**Binder mutations against a YceI-like domain protein, in questions and answers**

The target is a lipid/polyisoprenoid-binding YceI-like domain-containing protein from Xanthomonadaceae.

Target sequence: MCLESPQRFRSRTLPRFLALLFACLLPLSASAADRYRLDPVHTRVLFAVGHAGFSQALGTVSGSEGVLEFDPDDWRSACLDVVIPIAQLDLGDDKWNQATLARSLLDGQRHPQARFVSTGVEPLEAGHARVHGLLTLRGVSREVVLDVRLNALRRHPLPPFRRTAGFSATATLQRSDFGITAWQSVIGDRVELRIEAEAVRDDNARAPETGNDANAPATDNDAEAAADAALDPPPQPETHP

Starting design, a 65-residue minibinder: ASFDEVKDVLKPYLNDKDLEILKKLFAENPDASDHVEIDEDGNIKLSEDLPEPFDILYFLFPRDQ

Folding the sequences together gives this model.
């Protein structure tokens, strides 16, 4: 569920009398969440899935798109709506990419994109929060939680010098929660995600969907989304011949 | 090799669901037996021109060992 700024605003009504003395100076702190558009070039998901008990196979998804409303002083107000082009996953091998997108696994022809829409944000420490949201992967929606850190929020040092936010995140999924259960003898069920994302301020970006309205298209390359793209391999016993 | 021959090699390593997926893959691709061989040591060998539906086998097993 995106954004309930009023809750924090309302809880501060008691010190109103002191605030009135500074009212002429203050309204500068009336921050609302700014809108950001994910930069698909600088947003990438790394995913890892167990292979035969020997290793974790590593892959990436690049090119996720989306929108973010974000106020660094009020993480609870944040909203994120990301589309992840899982059909563009890369495991470093063309045959492996094709096999992973096959009908029995990710079915990339019918489900070329995953989508993450945030439903709530749980602040932890400064610059650190858990982001809850609905991930739709291969047509199935499940709640997923991201562990998100804000790395920087400042004017970009390169032209056109737009205000830019950088995030790092991690998450873990079970692919069977999305009904992706083929090849469990060989390919692990647990999917580990590492996400790096950059979002550029764009006052003309459309608003993110709320969790209640999750069916609308949008693209954001936050953290969540992309590992889902890759991971259909079932859990492995330790054996590969 | 036929599906039954490949199944006998893979049965200790695949659960029933994965064996059924493999069976369906062979049934849907009638020339599959020409592309999957079992060598004298009992190892599965894949042809260079393996049809795309069988690419999963490159993911599951070592390519040259």
């Amino acid at each position: 569920m995106c954004l309930e700024s009023p809750q924090r605003f309302r809880s501060r009504t008691l010190p109103r009398f002191l605030a009135l003395l500074f009212a002429c100076l203050l309204p500068l702190s009336a921050s609302a969440a700014d809108r950001y558009r994910l930069d698909p070039v600088h947003t990438r998901v790394l995913f890892a899935v167990g292979h035969a008990g020997f290793s974790q196979a590593l892959g990436t998804v690049s090119g996720s798109e989306g929108v973010l409303e974000f106020d660094p002083d009020d993480w609870r107000s944040a909203c994120l709506d990301v589309v992840i082009p899982i059909a563009q996953l890369d495991l470093g091998d063309d045959k492996w990419n094709q096999a992973t997108l096959a009908r029995s696994l990710l079915d990339g022809q019918r489900h070329p994109q995953a989508r993450f829409v945030s439903t709530g944000v749980e602040p932890l420490e400064a610059g650190h929060a858990r982001v809850h949201g609905l991930l739709t992967l291969r047509g199935v929606s499940r709640e997923v939680v991201l562990d998100v850190r804000l790395n920087a929020l400042r004017r970009h040092p390169l032209p056109p010098f737009r205000r830019t936010a950088g995030f790092s995140a991690t998450a873990t999924l079970q692919r069977s929660d999305f009904g992706i259960t083929a090849w469990q003898s060989v390919i692990g069920d647990r999917v580990e995600l590492r996400i790096e994302a950059e979002a550029v301020r764009d006052d003309n970006a459309r608003a993110p969907e709320t969790g209640n309205d999750a069916n609308a298209p949008a693209t954001d390359n936050d953290a969540e989304a992309a590992a889902d793209a890759a991971l259909d391999p079932p859990p492995q016993p330790e054996t590969h011949p | 090799a036929s599906f039954d021959e490949v199944k006998d090699v893979l049965k200790p390593y695949l659960n029933d669901k994965d064996l059924e997926i493999l069976k369906k893959l062979f049934a849907e691709n009638p020339d599959a037996s020409d592309h999957v061989e079992i060598d004298e040591d009992g190892n599965i060998k894949l042809s260079e021109d393996l049809p795309e539906p069988f690419d999963i086998l490159y993911f599951l097993f070592p390519r040259d060992q």

Nothing here was made or tested in a laboratory: the structures are computed, and every effect on binding is a prediction.

1. Q: Any binding penalty from I44L, F59V and L60F, made together in the starting design, which is the first running best? I44, on a strand, has no lasting contact with the target. F59 and L60 are neighbors on helix 4. F59 packs against the target's H51, W96, I187 and P233, and its backbone hydrogen-bonds to H51. L60 packs against the target's W183, V186 and I187.

A: None is predicted; it's a bonus, and this design becomes the running best. V59 keeps the backbone hydrogen bond and W96 but gives up its other packing. F60 covers W183 and V186, and the binder's L25 now reaches W183 too. A likely reason is that a nonpolar aromatic ring at 60 suits the target's tryptophan, though the three mutations are not separated.

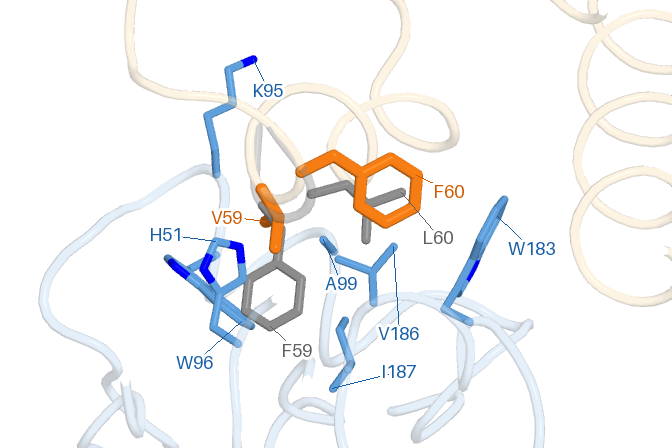
Close-up of F59V and L60F, with the old side chains gray, the new ones orange and the target's residues, including H51, W96, W183 and V186, blue. In every panel, a dashed line is a polar contact in that particular model; the text follows the consensus of the predictions, so the two can differ.

2. Q: Estimate whether L25I, H35Y and F54L improve, impair or maintain binding. L25, on helix 2, packs against the target's W183. H35, on helix 3, and F54, on helix 4, touch nothing on the target.

A: They likely impair it, so the running best is unchanged. I25 still packs against W183, and Y35 and L54 remain out of contact. The visible change is at the binder's D55, which trades its salt bridge with the target's K95 and its packing on A99 for a hydrogen bond to Q98. The contacts don't show which mutation is responsible.

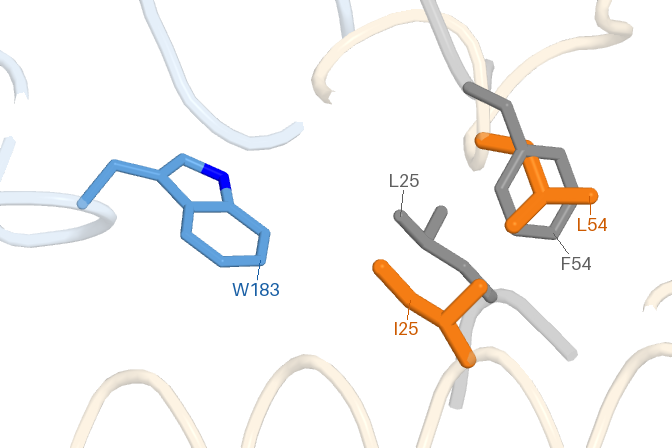
Close-up of L25I and F54L, with the target's W183.

3. Q: Could L22Y, D55R and F60H cost the binder some of its grip on the target? L22, on helix 2, packs against the target's W183, and F60 covers W183 and V186. D55, on helix 4, packs against K95 and A99 and forms a salt bridge with K95.

A: Yes, the grip is predicted to loosen greatly, and the running best stays. The model gives no trustworthy placement for this design, so its new contacts can't be read. One likely problem is charge: R55 would bring a positive side chain toward the target's positive K95. The other two mutations may matter as much.

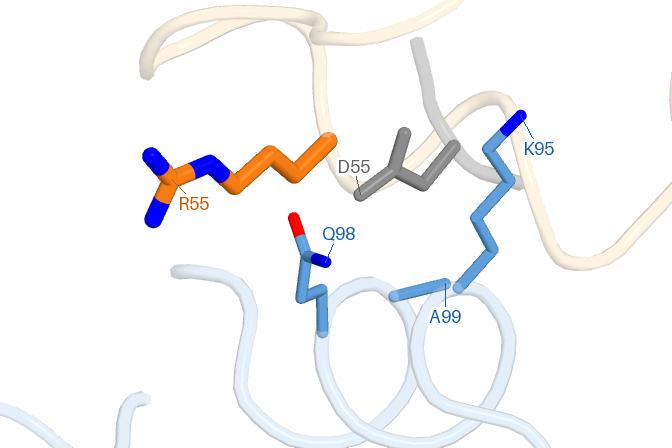
Close-up of D55R, with the target's K95, Q98 and A99.

4. Q: Any binding penalty from I21L and S47A? I21, on helix 2, packs against the target's A182 and W183. S47, in a loop, has no contact with the target.

A: Yes, a penalty is predicted, and the running best is kept. L21 holds the same two residues and A47 touches nothing. Elsewhere, the binder's K17 stops packing on T181, L25 leaves W183, and D55 loses its salt bridge with K95. I56 gains L105 and V59 gains I187. The lost nonpolar contact between L25 and W183 may explain part of the drop.

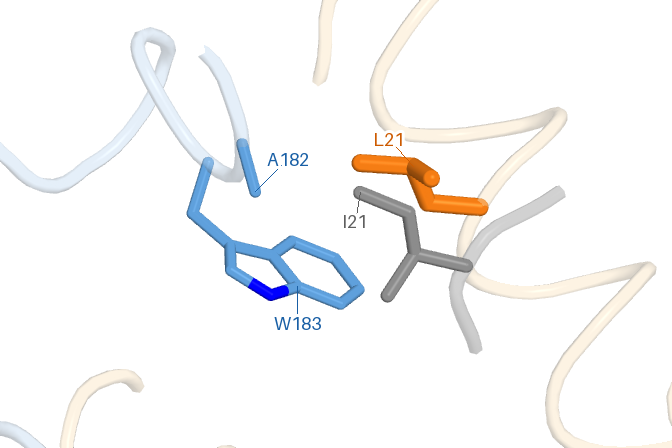
Close-up of I21L, with the target's A182 and W183.

5. Q: Estimate whether E40K and D55V improve, impair or maintain binding. E40 sits in a loop away from the target. D55 packs against the target's K95 and A99 and pairs its negative charge with K95.

A: They likely improve it, and this design becomes the running best. K40 still touches nothing. V55 gives up the salt bridge but goes on packing against K95 and A99. That suggests a compact nonpolar side chain can serve here without the charge pair, although E40K came along with it.

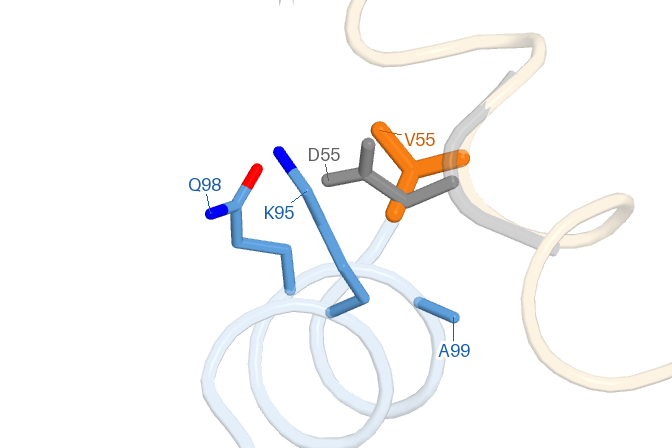
Close-up of D55V, with the target's K95, Q98 and A99.

6. Q: Could V55L, F60N and R63I cost the binder some of its grip on the target? V55 packs against the target's K95 and A99, and F60 against W183 and V186. R63, in the loop near the binder's end, forms a salt bridge with D93 and packs against K95.

A: Yes, the predicted grip loosens greatly, and the running best stands. L55 reaches Q98 as well as K95 and A99, but N60 keeps only V186 and I63 touches nothing. L22 and L25 leave W183, I56 leaves A99, and L14 picks up W183. The small polar N60 probably makes a poor partner for the tryptophan.

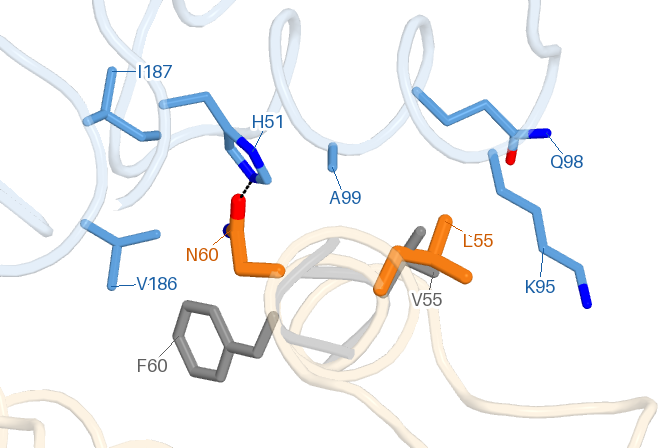
Close-up of V55L and F60N, the old binder laid onto the new pose, with target residues including K95, Q98, A99 and V186.

7. Q: Any binding penalty from D18F, V59G and F60R? D18, on helix 2, packs against the target's W183, and its side chain hydrogen-bonds to S185 and to the backbone of W183, Q184 and S185. V59 packs against W96 and hydrogen-bonds to H51 through its backbone. F60 covers W183 and V186.

A: Yes, a large penalty is predicted, and the running best does not change. The model can't place this design reliably, so there are no new contacts to interpret. F18 has no polar group in its side chain to replace D18's hydrogen bonds, a likely loss, but the three mutations can't be told apart.

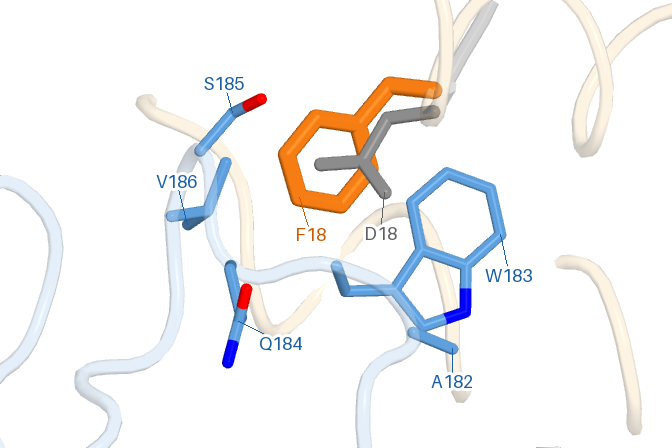
Close-up of D18F, the variant laid onto the earlier design's pose, with the target's A182, W183, Q184, S185 and V186.

8. Q: Estimate whether L22Y, E48L and E52D improve, impair or maintain binding. L22 packs against the target's W183. E48, in a loop, only grazes K95, and E52, at the start of helix 4, only grazes A102.

A: They likely impair it badly, so the running best is retained. Y22 still packs against W183 and L48 still grazes K95, while D52 loses A102 and the binder's I56 lets go of A99. The bulkier, more polar Y22 may fit less well than leucine, but the contacts alone hardly account for so large a drop.

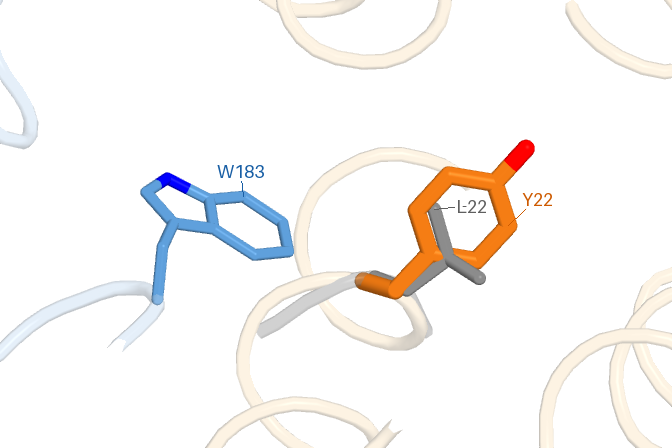
Close-up of L22Y, with the target's W183.

9. Q: Could L50Y, V59Y and F60H cost the binder some of its grip on the target? L50, in a loop, touches nothing on the target. V59 packs against W96 and hydrogen-bonds to H51 through its backbone, and F60 covers W183 and V186.

A: Yes, the grip is expected to loosen greatly, and the running best holds. Y50 grazes K95. Y59 packs against D93, K95 and W96 and hydrogen-bonds to D93. H60 hydrogen-bonds to H51 and packs against H51, W96, V186 and I187, but no longer W183. L22 and L25 also leave W183, though L14 arrives there, and I56 leaves A99. The new polar contacts probably don't repay the nonpolar cover lost from the tryptophan.

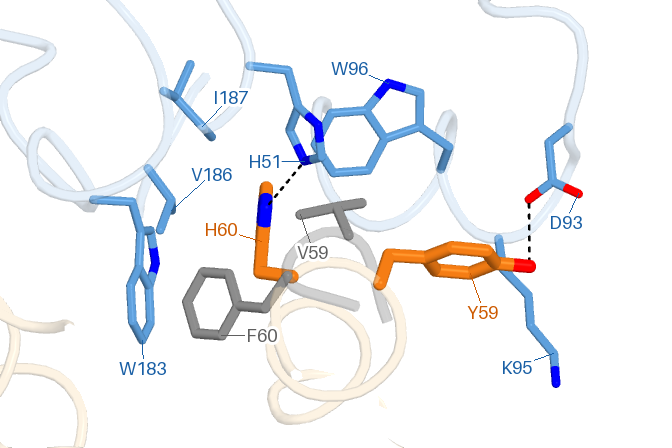
Close-up of V59Y and F60H, with target residues including H51, D93, W96 and W183.

10. Q: Any binding penalty from L14F and L25Y? L14, in the loop before helix 2, lightly brushes the target's W183, S185 and V186. L25, on helix 2, packs against W183.

A: Yes, a heavy penalty is predicted, and the running best stays in place. F14 packs firmly against all three residues its predecessor brushed, but Y25 touches nothing and F60 leaves W183. E52 gains A102 and R103, and V59 gains A99. A likely reason is that the larger, more polar Y25 doesn't suit the spot leucine filled.

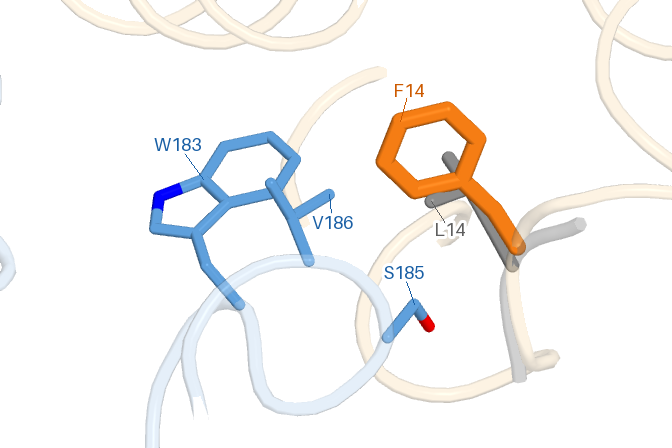
Close-up of L14F, with the target's W183, S185 and V186.

11. Q: Estimate whether K7R, I21L and F54L improve, impair or maintain binding. K7, on helix 1, and F54, on helix 4, have no contact with the target. I21 packs against the target's A182 and W183.

A: They likely improve it, and this design becomes the running best. L21 keeps both of its predecessor's partners, R7 and L54 remain out of contact, and L14 now packs against S185. The contacts explain little of the gain. I21L and F54L each appeared earlier in a losing combination, so their value may depend on the company they keep.

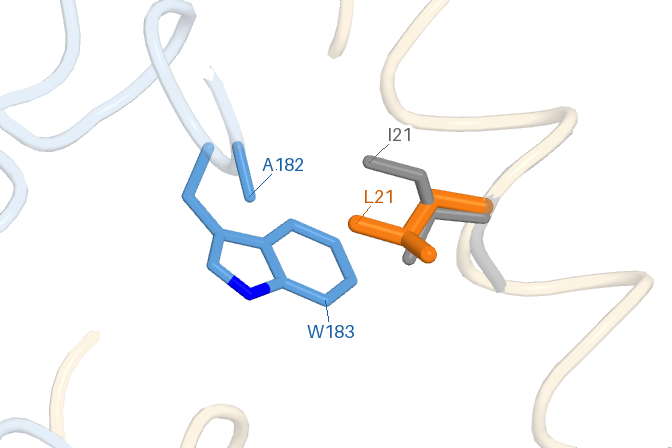
Close-up of I21L, with the target's A182 and W183.

12. Q: Could K23R, E52P and P62G cost the binder some of its grip on the target? K23, on helix 2, and P62, in a loop, touch nothing on the target. E52, on helix 4, packs against A102.

A: Yes, the grip is predicted to loosen greatly, and the running best remains. None of the three new residues touches the target. L14 leaves S185, and L22 and L25 leave W183, while V55 gains Q98, I56 gains L105 and V59 gains I187. P52 is smaller than glutamate and uncharged, which may be why A102 is lost, but no mutation can be singled out.

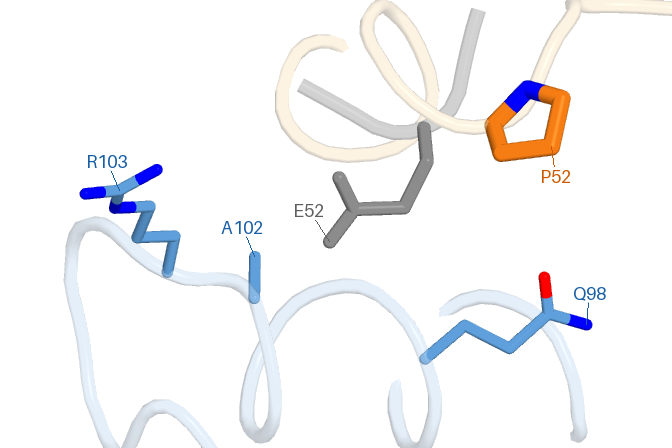
Close-up of E52P, with the target's Q98, A102 and R103.

13. Q: Any binding penalty from P30G, H35Y and S47A? P30 and S47 are in loops and H35 is on helix 3. None of them touches the target.

A: None is predicted, and no bonus either, so the running best is kept. The replacements touch nothing as well, and the interface is unchanged. That fits positions that face away from the target.

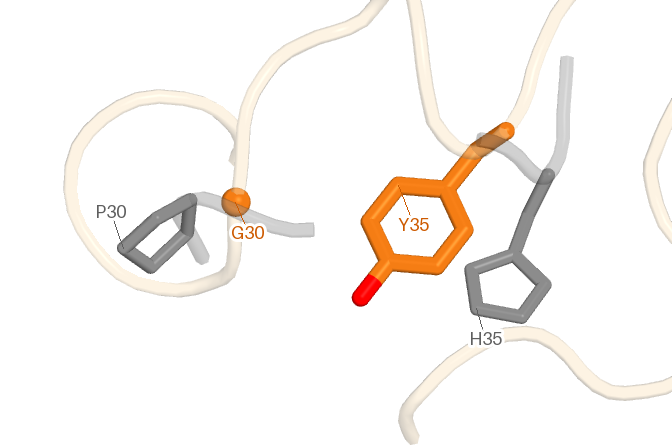
Close-up of P30G and H35Y, where no target residue is close enough to be drawn.

14. Q: Estimate whether L50I, E52P and D64P improve, impair or maintain binding. L50 and D64, in loops, have no contact with the target, and E52 packs against the target's A102.

A: They likely impair it severely, and the running best is unaltered. I50 grazes K95, P52 grazes Q98 in place of A102, and P64 touches nothing. Once more L14 leaves S185, and L22 and L25 leave W183. P52 is a plausible cause, since proline fits poorly within many helices, but it was never tried alone.

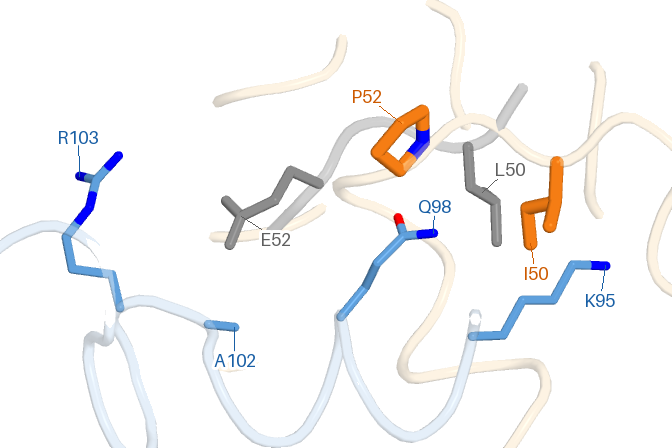
Close-up of L50I and E52P, with the target's K95, Q98, A102 and R103.

15. Q: Could L21E and V59Y cost the binder some of its grip on the target? L21 packs against the target's A182 and W183. V59 packs against W96, with its backbone hydrogen-bonded to H51.

A: Yes, the predicted grip loosens greatly, and the running best goes on. The binder shifts on the target. E21 keeps W183 but loses A182. Y59 retains the backbone bond, adds a hydrogen bond to T100, and packs against H51, W96, A99, T100, L105 and I187. V55 swaps K95 for Q98, A99 and A102, L14 leaves S185, and L25 leaves W183. Charged E21 is probably ill suited to this nonpolar patch, and the many contacts of Y59 don't rescue the design.

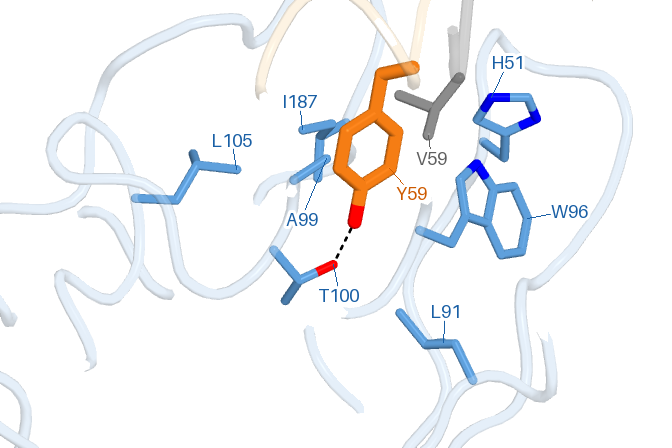
Close-up of V59Y, with target residues including H51, W96, A99, T100 and I187.

16. Q: Any binding penalty from L14I, D18N and R63N? L14 packs against the target's S185. D18 hydrogen-bonds to S185 and to the backbone of W183, Q184 and S185, and packs against W183. R63 forms a salt bridge with D93 and packs against K95.

A: Yes, a large penalty is predicted, and the running best stays as it is. The design's placement is too uncertain to read any contacts. N63 is uncharged and can't form a salt bridge with D93, which is one likely loss among three simultaneous mutations.

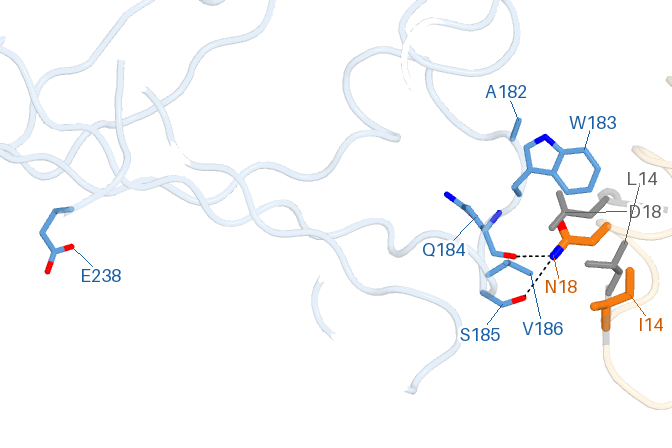
Close-up of L14I and D18N, with target residues including W183, Q184 and S185.

17. Q: Estimate whether L14M, E48Q and V55A improve, impair or maintain binding. L14 packs against the target's S185, E48 grazes K95, and V55 packs against K95.

A: They likely impair it greatly, and the running best is not replaced. M14 still packs against S185 and Q48 still grazes K95. A55 leaves K95 for Q98 and A99, E52 gains Q98, and L25 leaves W183. Alanine is probably too small to cover K95 as valine does, though the other mutations may contribute.

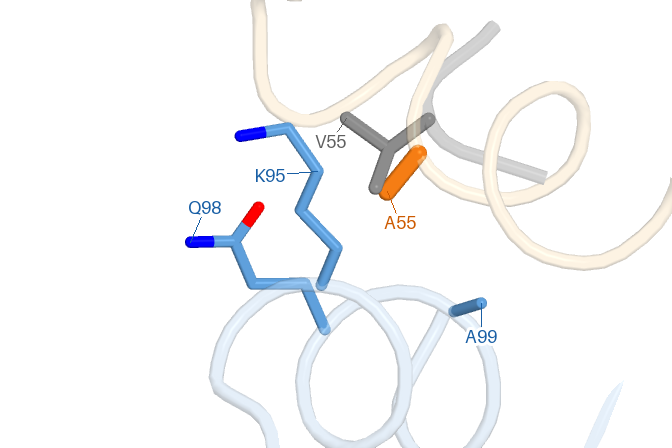
Close-up of V55A, with the target's K95, Q98 and A99.

Q: Which design is the overall best?

A: It is the one from the eleventh question, predicted to bind far better than the starting design. It carries K7R, I21L, E40K, I44L, F54L, D55V, F59V and L60F.

Final sequence: ASFDEVRDVLKPYLNDKDLELLKKLFAENPDASDHVEIDKDGNLKLSEDLPEPLVILYVFFPRDQ

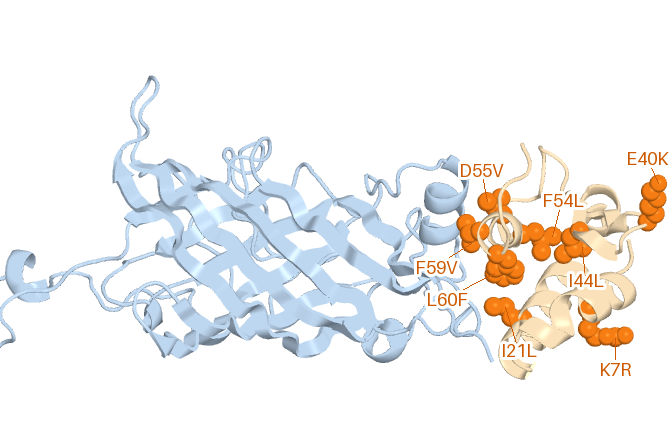
The whole final complex, target pale blue and binder pale orange, with the side chains that differ from the start as orange spheres.

Q: What does this target want from a binder?

A: Above all, the predictions favor nonpolar cover over the target's W183. Positions 21, 22, 25, 56 and 60 supply it in the final design, with leucine at the first three, isoleucine at 56 and phenylalanine at 60. Asparagine, arginine and histidine at 60, tyrosine at 22 or 25, and glutamate at 21 all appear only in designs that fare far worse, always with other mutations.

Beside that patch, D18 reaches S185 and nearby backbone, and R63 pairs with D93. Every design that replaces either one falls far behind, so keeping both charges looks prudent. At 55, valine over K95 and A99 is favored. The original salt bridge to K95 seems dispensable, while arginine, leucine and alanine all sit in much weaker designs. At 59, valine is favored over tyrosine or glycine, and at 52, glutamate over proline or aspartate. At 14, leucine is the safest choice seen.

Two cautions follow. More contacts don't guarantee a better prediction, as Y59 shows. And because mutations always came in groups, these are preferences for whole designs, not proven effects of single residues. N15, K17 and Y58 also touch the target but were never varied, so their importance remains open.